Designing an antibody Fv against a Nitrospira CsbD family protein

The binder covers a surface formed by two helical stretches and an adjoining loop of a CsbD family protein from Nitrospira. Glutamates are plentiful here, interspersed with tryptophans and asparagines. All structures and outcomes below are computed predictions, and none comes from an assay.

Target sequence: MYNEDQFYGNWKQLKGALKENWGEFTDDDLLAIEGRTDRFEGKLQERYGERKEEVRAWVDEWLENHPYDARDQKN

Starting Fv: VH: EVQLLESGGGLVQPGGSLRLSCAASGFDLDKFPMNWVRQAPGKGLEWVSSIAASTDKTYYADSLKGRFTISRDNSKNTLYLQMNSLRAEDTAVYYCARGTILALDIWGQGTLVTVSS VL: QSVLTQPPSASGTPGQRVTISCTGTSSNIRRRRFFSWYQQLPGTAPKLLIYGKNFRSSGVPNRFSGSKSGTSASLAISGLRSEDFADYYCGTSNNNSTIRVFGGGTRLEIK

Predicted starting complex, target first:
């Protein structure tokens, strides 16, 4: 499971990347997630079911290659 | 059953043009990134181009600069590769493939393009 | 620029375990944690075997497995069978998910 702070801190960019790679997520799904991993997991199960592990692996790889920049950490 | 079927390959002279098609069945093309990958005779796999899911953002290998155009027609559930200014080194089997950065999970059978005088 | 390096060939006898390496040489490729693996039987299209951390594509036997250490990935095949004679490719992409990269391929021969 990916780190909550990394997921939240990267959400703006990750949202765009999810839309481009995992088209079962709707725009409303992506808006509802708001960078929260618990909401992402709910939508992931709803849209991908048994394929959810594939999407998780993709998100984990994506986050590994987009390290969280503390200077972008403004609430 | 999920399937990809390429067509449109053939013999073409250097400098010529050719459009490849890839018909998808069993899934909606706009839900997945779609890719073209080629393989020259006796050689390895080479990524050519991708088009993003949901958006029509496109990506190309640097070596192809401006000569090839990937597109799709969602009403026909078909992916295209327009190839212009063809060269001998473009001779290859061209595969369409569905998938993301992690995995190309569905491949077509390929269509052969031969560029020769 | 840099791509994935694979040995051009590997060999084994039925029942053996073999590994095929896939090594990234650039900083962008060194950051990749996950690699995909493809089998290409003679005269056929490539087929996905392994992706993500170590997930097998549907229908792929559990004698195929993947691993990764630093910038290097490995495909392991245990219990070798004659039908495993094929070319094997690794693949990954850059940080922006925009460029796909394949290794040069490894021809696996079964003696």
């Amino acid at each position: 499971m990916y780190n909550e702070d990394q997921f939240y801190g990267n959400w703006k960019q990750l949202k765009g990347a999810l839309k481009e790679n995992w088209g079962e997520f709707t725009d409303d799904d992506l808006l509802a997630i708001e960078g929260r991993t618990d909401r992402f997991e709910g939508k992931l199960q709803e849209r991908y079911g048994e394929r959810k592990e594939e999407v998780r692996a993709w998100v984990d790889e994506w986050l590994e290659n987009h390290p969280y920049d503390a200077r972008d950490q403004k609430n | 059953e999920v399937q990809l079927l390429e067509s449109g390959g053939g013999l073409v002279q250097p400098g010529g043009s050719l459009r490849l098609s890839c018909a998808a069945s069993g899934f909606d093309l706009d839900k997945f990134p779609m890719n073209w990958v080629r393989q020259a005779p006796g050689k390895g796999l080479e990524w050519v181009s991708s088009i993003a899911a949901s958006t029509d953002k496109t990506y190309y290998a640097d070596s192809l600069k401006g000569r090839f155009t990937i597109s799709r027609d969602n009403s026909k559930n078909t992916l295209y590769l327009q190839m212009n200014s063809l060269r001998a080194e473009d001779t290859a089997v061209y595969y369409c493939a569905r998938g993301t950065i992690l995995a190309l999970d569905i491949w077509g059978q390929g269509t052969l393009v031969t560029v020769s005088s | 620029q840099s791509v994935l390096t694979q040995p051009p060939s590997a060999s084994g006898t039925p029942g053996q375990r073999v590994t095929i390496s896939c090594t990234g040489t650039s900083s962008n490729i060194r950051r990749r944690r996950f690699f995909s693996w493809y089998q290409q039987l003679p005269g056929t299209a490539p087929k996905l075997l392994i992706y993500g951390k170590n997930f097998r594509s549907s229908g792929v036997p559990n004698r195929f497995s993947g691993s990764k250490s630093g910038t290097s990935a490995s495909l392991a095949i245990s219990g070798l069978r004659s039908e495993d004679f094929a070319d094997y490719y690794c693949g990954t992409s850059n940080n922006n998910s925009t460029i796909r990269v394949f290794g040069g391929g490894t021809r696996l021969e079964i003696k």

Numbering runs sequentially along each chain, rather than by an antibody scheme. Binder residues are labelled heavy-chain or light-chain, and unlabelled residues belong to the target. Each candidate is built on and compared with the baseline, the best design up to that point.

1. Is any binding penalty predicted from heavy-chain A53T? Result: Yes, a penalty, so the baseline stays. Heavy-chain Ala53, in CDR-H2, rests against Glu20, and their backbones share a hydrogen bond. With threonine, the complex cannot be placed reliably. A branched side chain may be awkward where two backbones come so close.

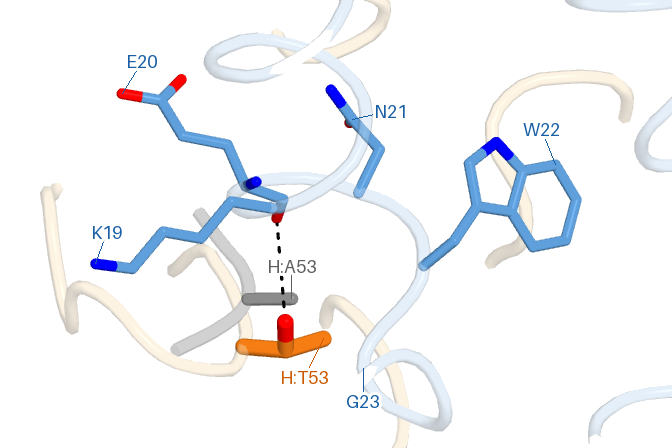
Heavy-chain A53T near Glu20 and Asn21, with the old side chain gray, the new one orange and target residues blue. Dashes in these pictures mark polar contacts in a single prediction; the text goes by what most predictions agree on, which may be fewer bonds.

2. What is the predicted binding outcome of heavy-chain A53S? Result: No meaningful shift, and alanine stays. Serine is smaller than threonine and unbranched, so it may be easier to accommodate beside Glu20. Its pose is also uncertain, however, leaving open whether the backbone hydrogen bond survives.

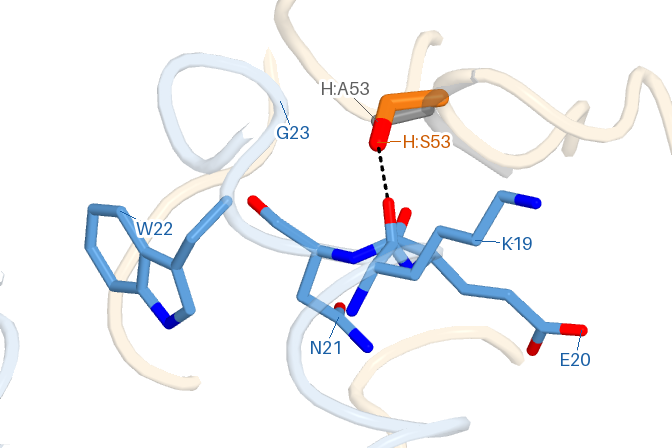
Heavy-chain A53S beside the target stretch from Lys19 to Gly23.

3. What is the expected effect of heavy-chain K31R and A53G on binding? Result: Negative, and both are dropped. Heavy-chain Lys31, in CDR-H1, bonds backbone to backbone with Gly23, as heavy-chain Ala53 does with Glu20. Glycine removes the methyl group and may loosen its loop, but no dependable pose emerges and either substitution could be responsible.

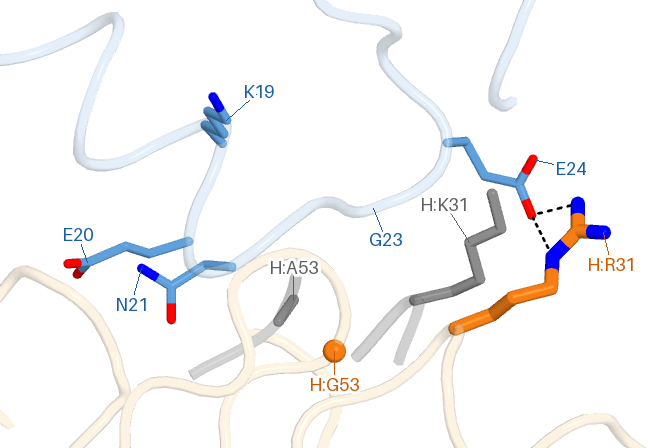
Heavy-chain K31R and A53G near Glu20, Gly23 and Glu24.

4. Is heavy-chain S54N a predicted upgrade over the baseline for binding? Result: Yes, an upgrade, and it becomes the baseline. The CDR-H2 serine only lies against Lys19. Asparagine keeps that contact and adds a hydrogen bond to the Lys19 backbone, probably because its amide reaches farther than the serine hydroxyl.

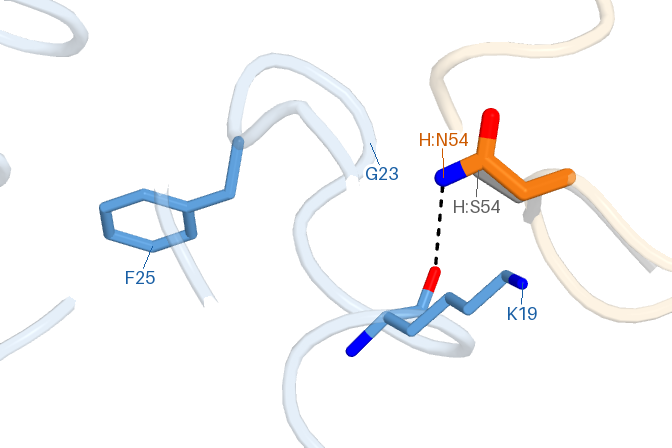
Heavy-chain S54N with Lys19, Gly23 and Phe25.

5. What verdict do light-chain R32D, F34L and Y51E earn for modelled binding? Result: Strongly unfavourable, and none is kept. In CDR-L1, light-chain Arg32 forms a salt bridge with Glu61 and a hydrogen bond with Asn65, while light-chain Phe34 covers Ala57 and Glu61. Light-chain Tyr51, in the framework, leans on Glu54. The candidate has no reliable pose. Bringing acids toward glutamates while removing aromatic rings could explain the fall, though the contributions cannot be separated.

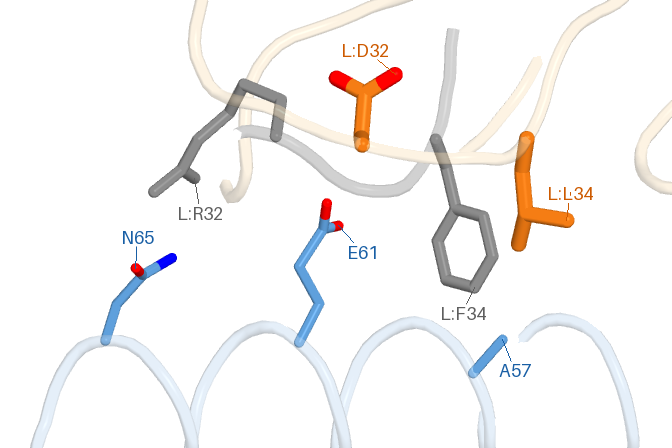
Light-chain R32D and F34L near Ala57, Glu61 and Asn65.

6. Should you prioritize heavy-chain A53L and L102M with light-chain R32T? Result: No, predicted binding falls sharply, and the baseline stands. The substitutions put bulk beside Glu20, alter a CDR-H3 residue that grazes Glu61, and remove the arginine bonded to Glu61 and Asn65. Crowding at heavy-chain position 53 would fit the threonine result, but the pose is unresolved and no single cause is established.

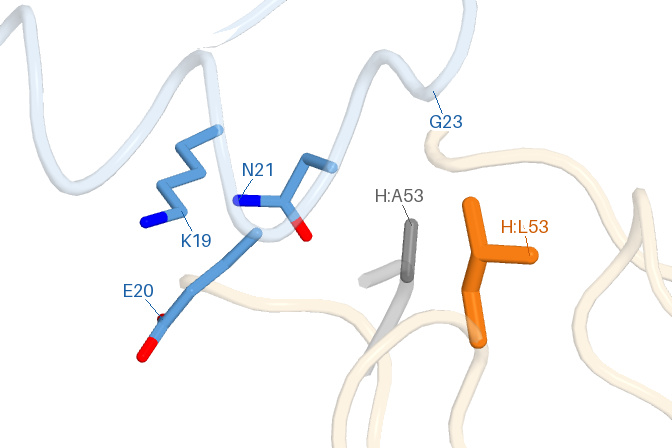
Heavy-chain A53L near Lys19, Glu20, Asn21 and Gly23.

7. Do heavy-chain T55R and light-chain R33A carry any predicted binding penalty? Result: Yes, a penalty, so both are set aside. Heavy-chain Thr55 only brushes Lys19 and Glu20, whereas light-chain Arg33 forms salt bridges with Asp60 and Glu64. Alanine cannot make those bridges, and the new arginine might be repelled by Lys19. Without a trustworthy pose, both explanations remain tentative.

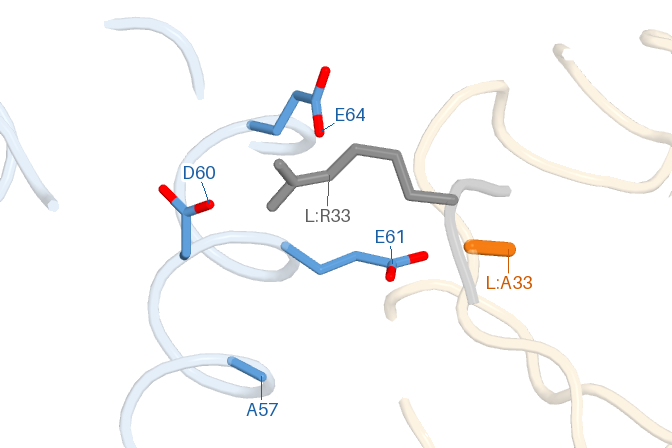
Light-chain R33A, laid onto the earlier design's pose, near Asp60, Glu61 and Glu64.

8. What binding outcome is computed for light-chain N95V? Result: A large improvement, giving a new baseline. The CDR-L3 asparagine scarcely meets Trp58, Trp62 and Asn65. Valine settles against Glu61 and Trp62, and its backbone hydrogen-bonds to Trp58. A compact nonpolar group probably suits these tryptophans better than an amide does.

The effect spreads: heavy-chain Ile101 gains contact with Asn21, heavy-chain Leu102 with Trp22, and light-chain Phe34 with Trp58 in place of Ala57. Light-chain Arg33 loses its bridges to Asp60 and Glu64, so this arrangement evidently does without them.

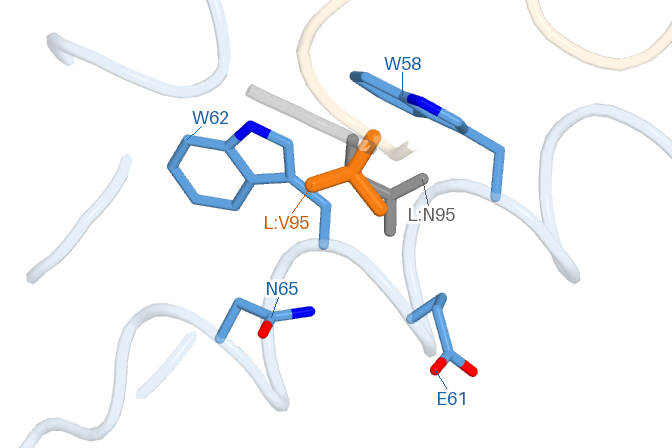
Light-chain N95V among Trp58, Glu61, Trp62 and Asn65.

9. What is the modelled effect of heavy-chain F32H on binding? Result: Negative, so phenylalanine remains. Either ring makes only glancing contact with Glu24 from CDR-H1, and the contacts do not explain the decline.

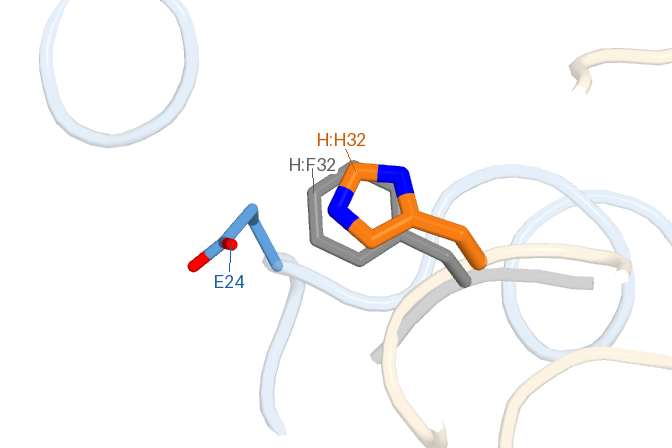
Heavy-chain F32H beside Glu24.

10. Is light-chain K53R expected to be an upgrade for binding? Result: No, a downgrade, and it is not carried forward. The CDR-L2 lysine has no lasting contact with the target. Arginine just reaches Ala57 and Asp60, and light-chain Arg33 recovers its salt bridge with Glu64. These apparent gains leave the loss unexplained, a reminder that added contacts need not improve a design.

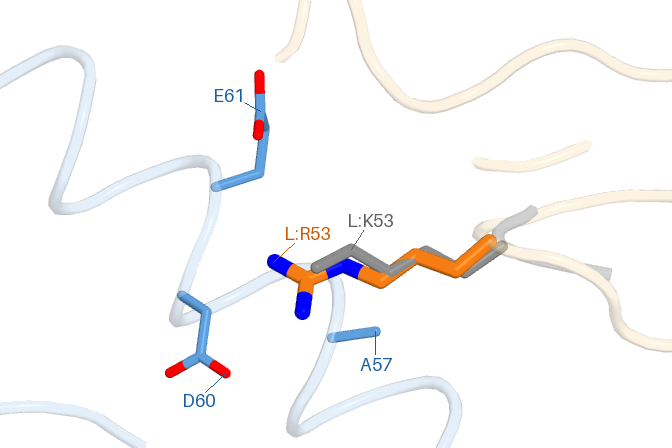
Light-chain K53R near Ala57, Asp60 and Glu61.

11. What verdict would you give heavy-chain R98D for binding? Result: Unfavourable; predicted binding goes down, and arginine stays. Heavy-chain Arg98, at the base of CDR-H3, sits near the like-charged Arg51, so reversing its charge looks attractive. Yet the aspartate finds no stable target contact, and heavy-chain Asp105 loses its salt bridge with Arg51. The original arginine may help hold that aspartate in position.

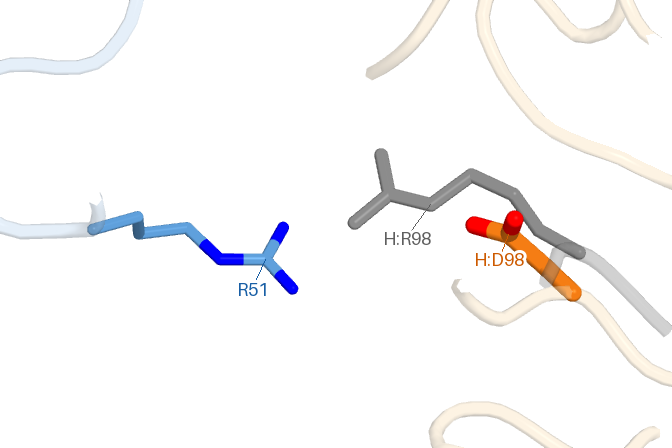
Heavy-chain R98D near Arg51.

12. Do heavy-chain D105W and light-chain R31Y deserve priority when choosing binders to make? Result: No, expected binding drops steeply, and neither is retained. Tryptophan replaces the CDR-H3 acid paired with Arg51, while tyrosine replaces a CDR-L1 arginine that skims Glu61. The pose becomes uncertain. Losing the salt bridge is a plausible cause, although either new ring could also fit poorly.

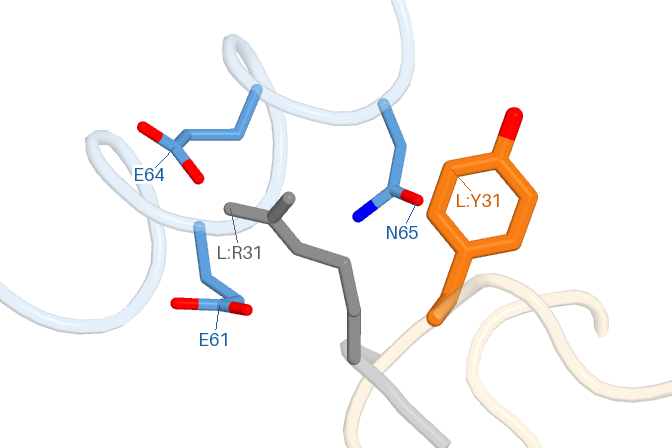
Light-chain R31Y, laid onto the earlier design's pose, near Glu61, Glu64 and Asn65.

13. Is there any modelled binding penalty from heavy-chain T55M and I101P? Result: None; there is a bonus, and the pair enters the baseline. Methionine lies against Lys19 and Glu20, which threonine hardly reaches. Proline preserves isoleucine's contacts with Asn21, Trp22 and Trp58 and may stiffen CDR-H3. Neither can take sole credit.

Elsewhere, heavy-chain Tyr59 gains a hydrogen bond to Glu20, and Glu61 gains a salt bridge from light-chain Arg32 and a backbone hydrogen bond from light-chain Arg33. Packing is lost between heavy-chain Leu102 and Trp22, light-chain Phe34 and Trp58, and light-chain Phe55 and Ala57.

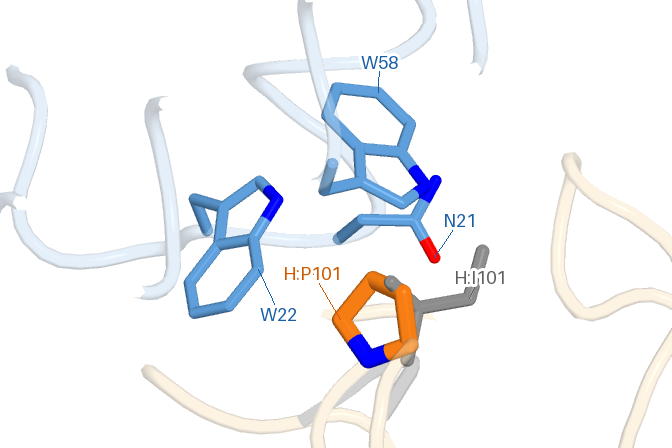
Heavy-chain I101P with Asn21, Trp22 and Trp58.

14. What is the expected binding outcome of heavy-chain M55T with light-chain R32G? Result: No meaningful shift, so the baseline holds. Threonine draws back from Lys19 and Glu20, and glycine gives up the packing and salt bridge at Glu61. Hydrogen bonds also disappear from heavy-chain Tyr59 to Glu20, light-chain Asn96 to Trp62, and light-chain Ser97 to Asn21. Light-chain Phe34 returns to Trp58, which may compensate. The methionine and arginine appear dispensable as a pair.

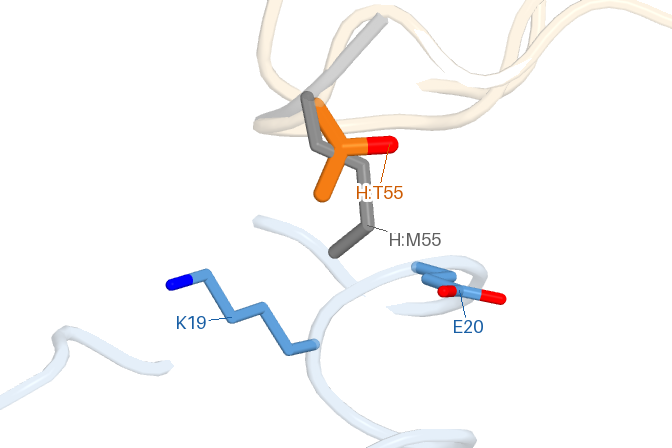
Heavy-chain M55T beside Lys19 and Glu20.

15. How do heavy-chain M55T and D105E with light-chain R32G affect predicted binding? Result: Positively, and all three join the baseline. Only heavy-chain D105E distinguishes this candidate from the previous one, which points to the glutamate as the source of the gain. It keeps the salt bridge with Arg51 despite approaching the like-charged Glu54, and its extra length may allow a better fit.

The threonine and glycine again make only light contact, and heavy-chain Tyr59 loses its bond to Glu20. Light-chain Phe34 regains Trp58 and light-chain Phe55 regains Ala57, while the CDR-L3 hydrogen bonds survive this time.

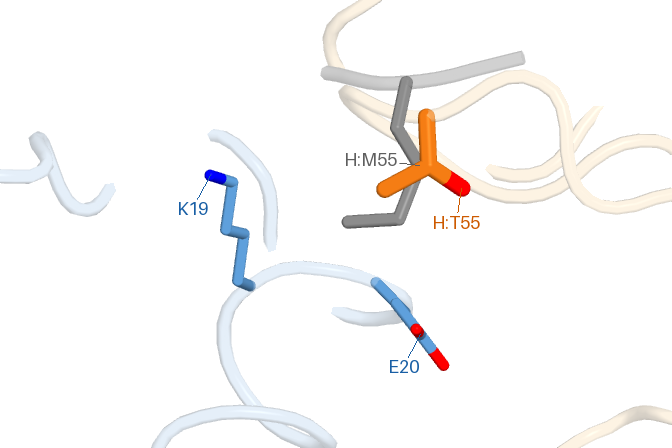
Heavy-chain M55T with Lys19 and Glu20.

16. Are heavy-chain T55K and T100L with light-chain R31E a computed upgrade for binding? Result: No, a downgrade, and the baseline is unchanged. Lysine gains a salt bridge with Glu20, but leucine only grazes Trp22, Arg51 and Glu54, where heavy-chain Thr100 sits firmly on Trp22. The new glutamate loses the arginine's faint contact with Asn65. Although light-chain Lys53 reaches Ala57, light-chain Val95, Asn96 and Ser97 all lose their hydrogen bonds to the target. These losses probably outweigh the new bridge, though which substitution causes them is unclear.

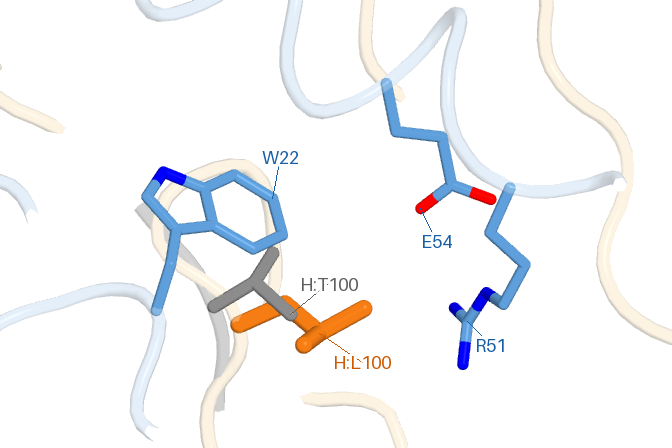
Heavy-chain T100L near Trp22, Arg51 and Glu54.

17. What is the verdict on heavy-chain P101I with light-chain N54G and S97D? Result: Unfavourable; modelled binding goes down, and none is adopted. Isoleucine meets the same Asn21, Trp22 and Trp58 as proline, and light-chain position 54 makes no consistent target contact either way. Aspartate loses serine's hydrogen bond to Asn21, and light-chain Asn96 loses its bond to Trp62. Heavy-chain Leu102 gains Trp22 and light-chain Lys53 gains Ala57, apparently without making up the difference. A disturbed CDR-L3 is one explanation, but greater flexibility in the other loops could contribute.

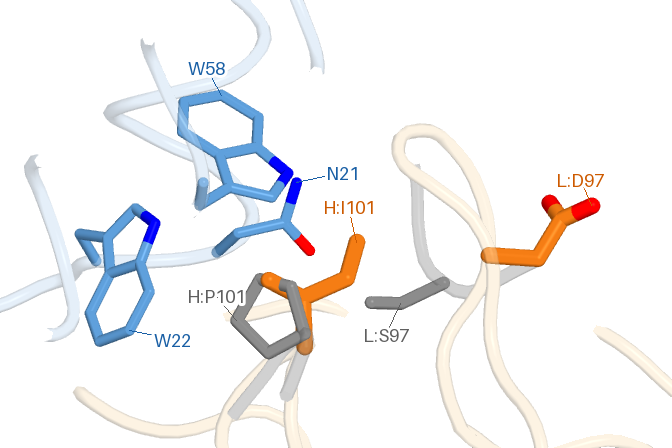
Heavy-chain P101I and light-chain S97D near Asn21, Trp22 and Trp58.

The best design overall is candidate 15, which carries heavy-chain S54N, I101P and D105E with light-chain R32G and N95V. It is predicted to bind far better than the starting Fv, and its interface is modelled with confidence.

Final Fv: VH: EVQLLESGGGLVQPGGSLRLSCAASGFDLDKFPMNWVRQAPGKGLEWVSSIAANTDKTYYADSLKGRFTISRDNSKNTLYLQMNSLRAEDTAVYYCARGTPLALEIWGQGTLVTVSS VL: QSVLTQPPSASGTPGQRVTISCTGTSSNIRRGRFFSWYQQLPGTAPKLLIYGKNFRSSGVPNRFSGSKSGTSASLAISGLRSEDFADYYCGTSNVNSTIRVFGGGTRLEIK

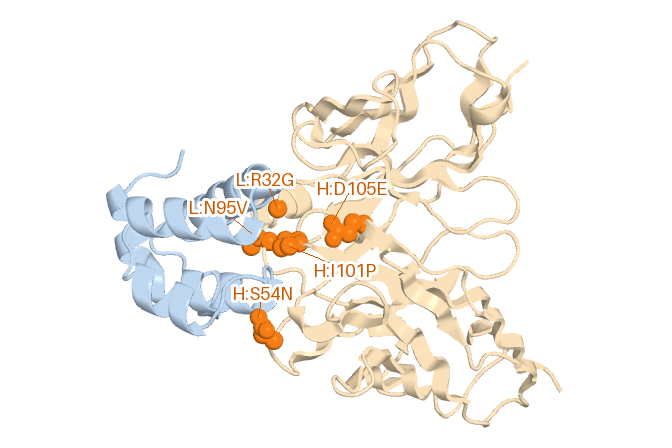
The final complex, with the target pale blue, the binder pale orange and side chains that differ from the start as orange spheres.

The predictions favor a binder that fits closely around the target's tryptophans. Compact, nonpolar light-chain Val95 meets Trp58 and Trp62, supported by aromatic light-chain Phe34, heavy-chain Pro101 and, at Trp22, heavy-chain Thr100. Small polar light-chain Asn96 and Ser97 supply hydrogen bonds to Trp62 and Asn21, while the rings of light-chain Tyr51 and Phe55 cover the region around Glu54.

Along Lys19 to Gly23, they favor backbone pairing through heavy-chain Lys31 and a small residue at heavy-chain position 53, an amide at heavy-chain position 54, and heavy-chain Lys57 opposite Glu20. Arg51 is best met by glutamate at heavy-chain position 105, with heavy-chain Arg98 left in place.

The predictions argue against branched or bulky residues at heavy-chain position 53 and against disturbing the Arg51 salt bridge or the CDR-L3 hydrogen bonds. With less certainty, since these come only in combinations, they also discourage new light-chain acids facing the target's glutamates. Extra positive charge is no dependable shortcut on this acidic surface, where the largest predicted gain comes from a small nonpolar side chain.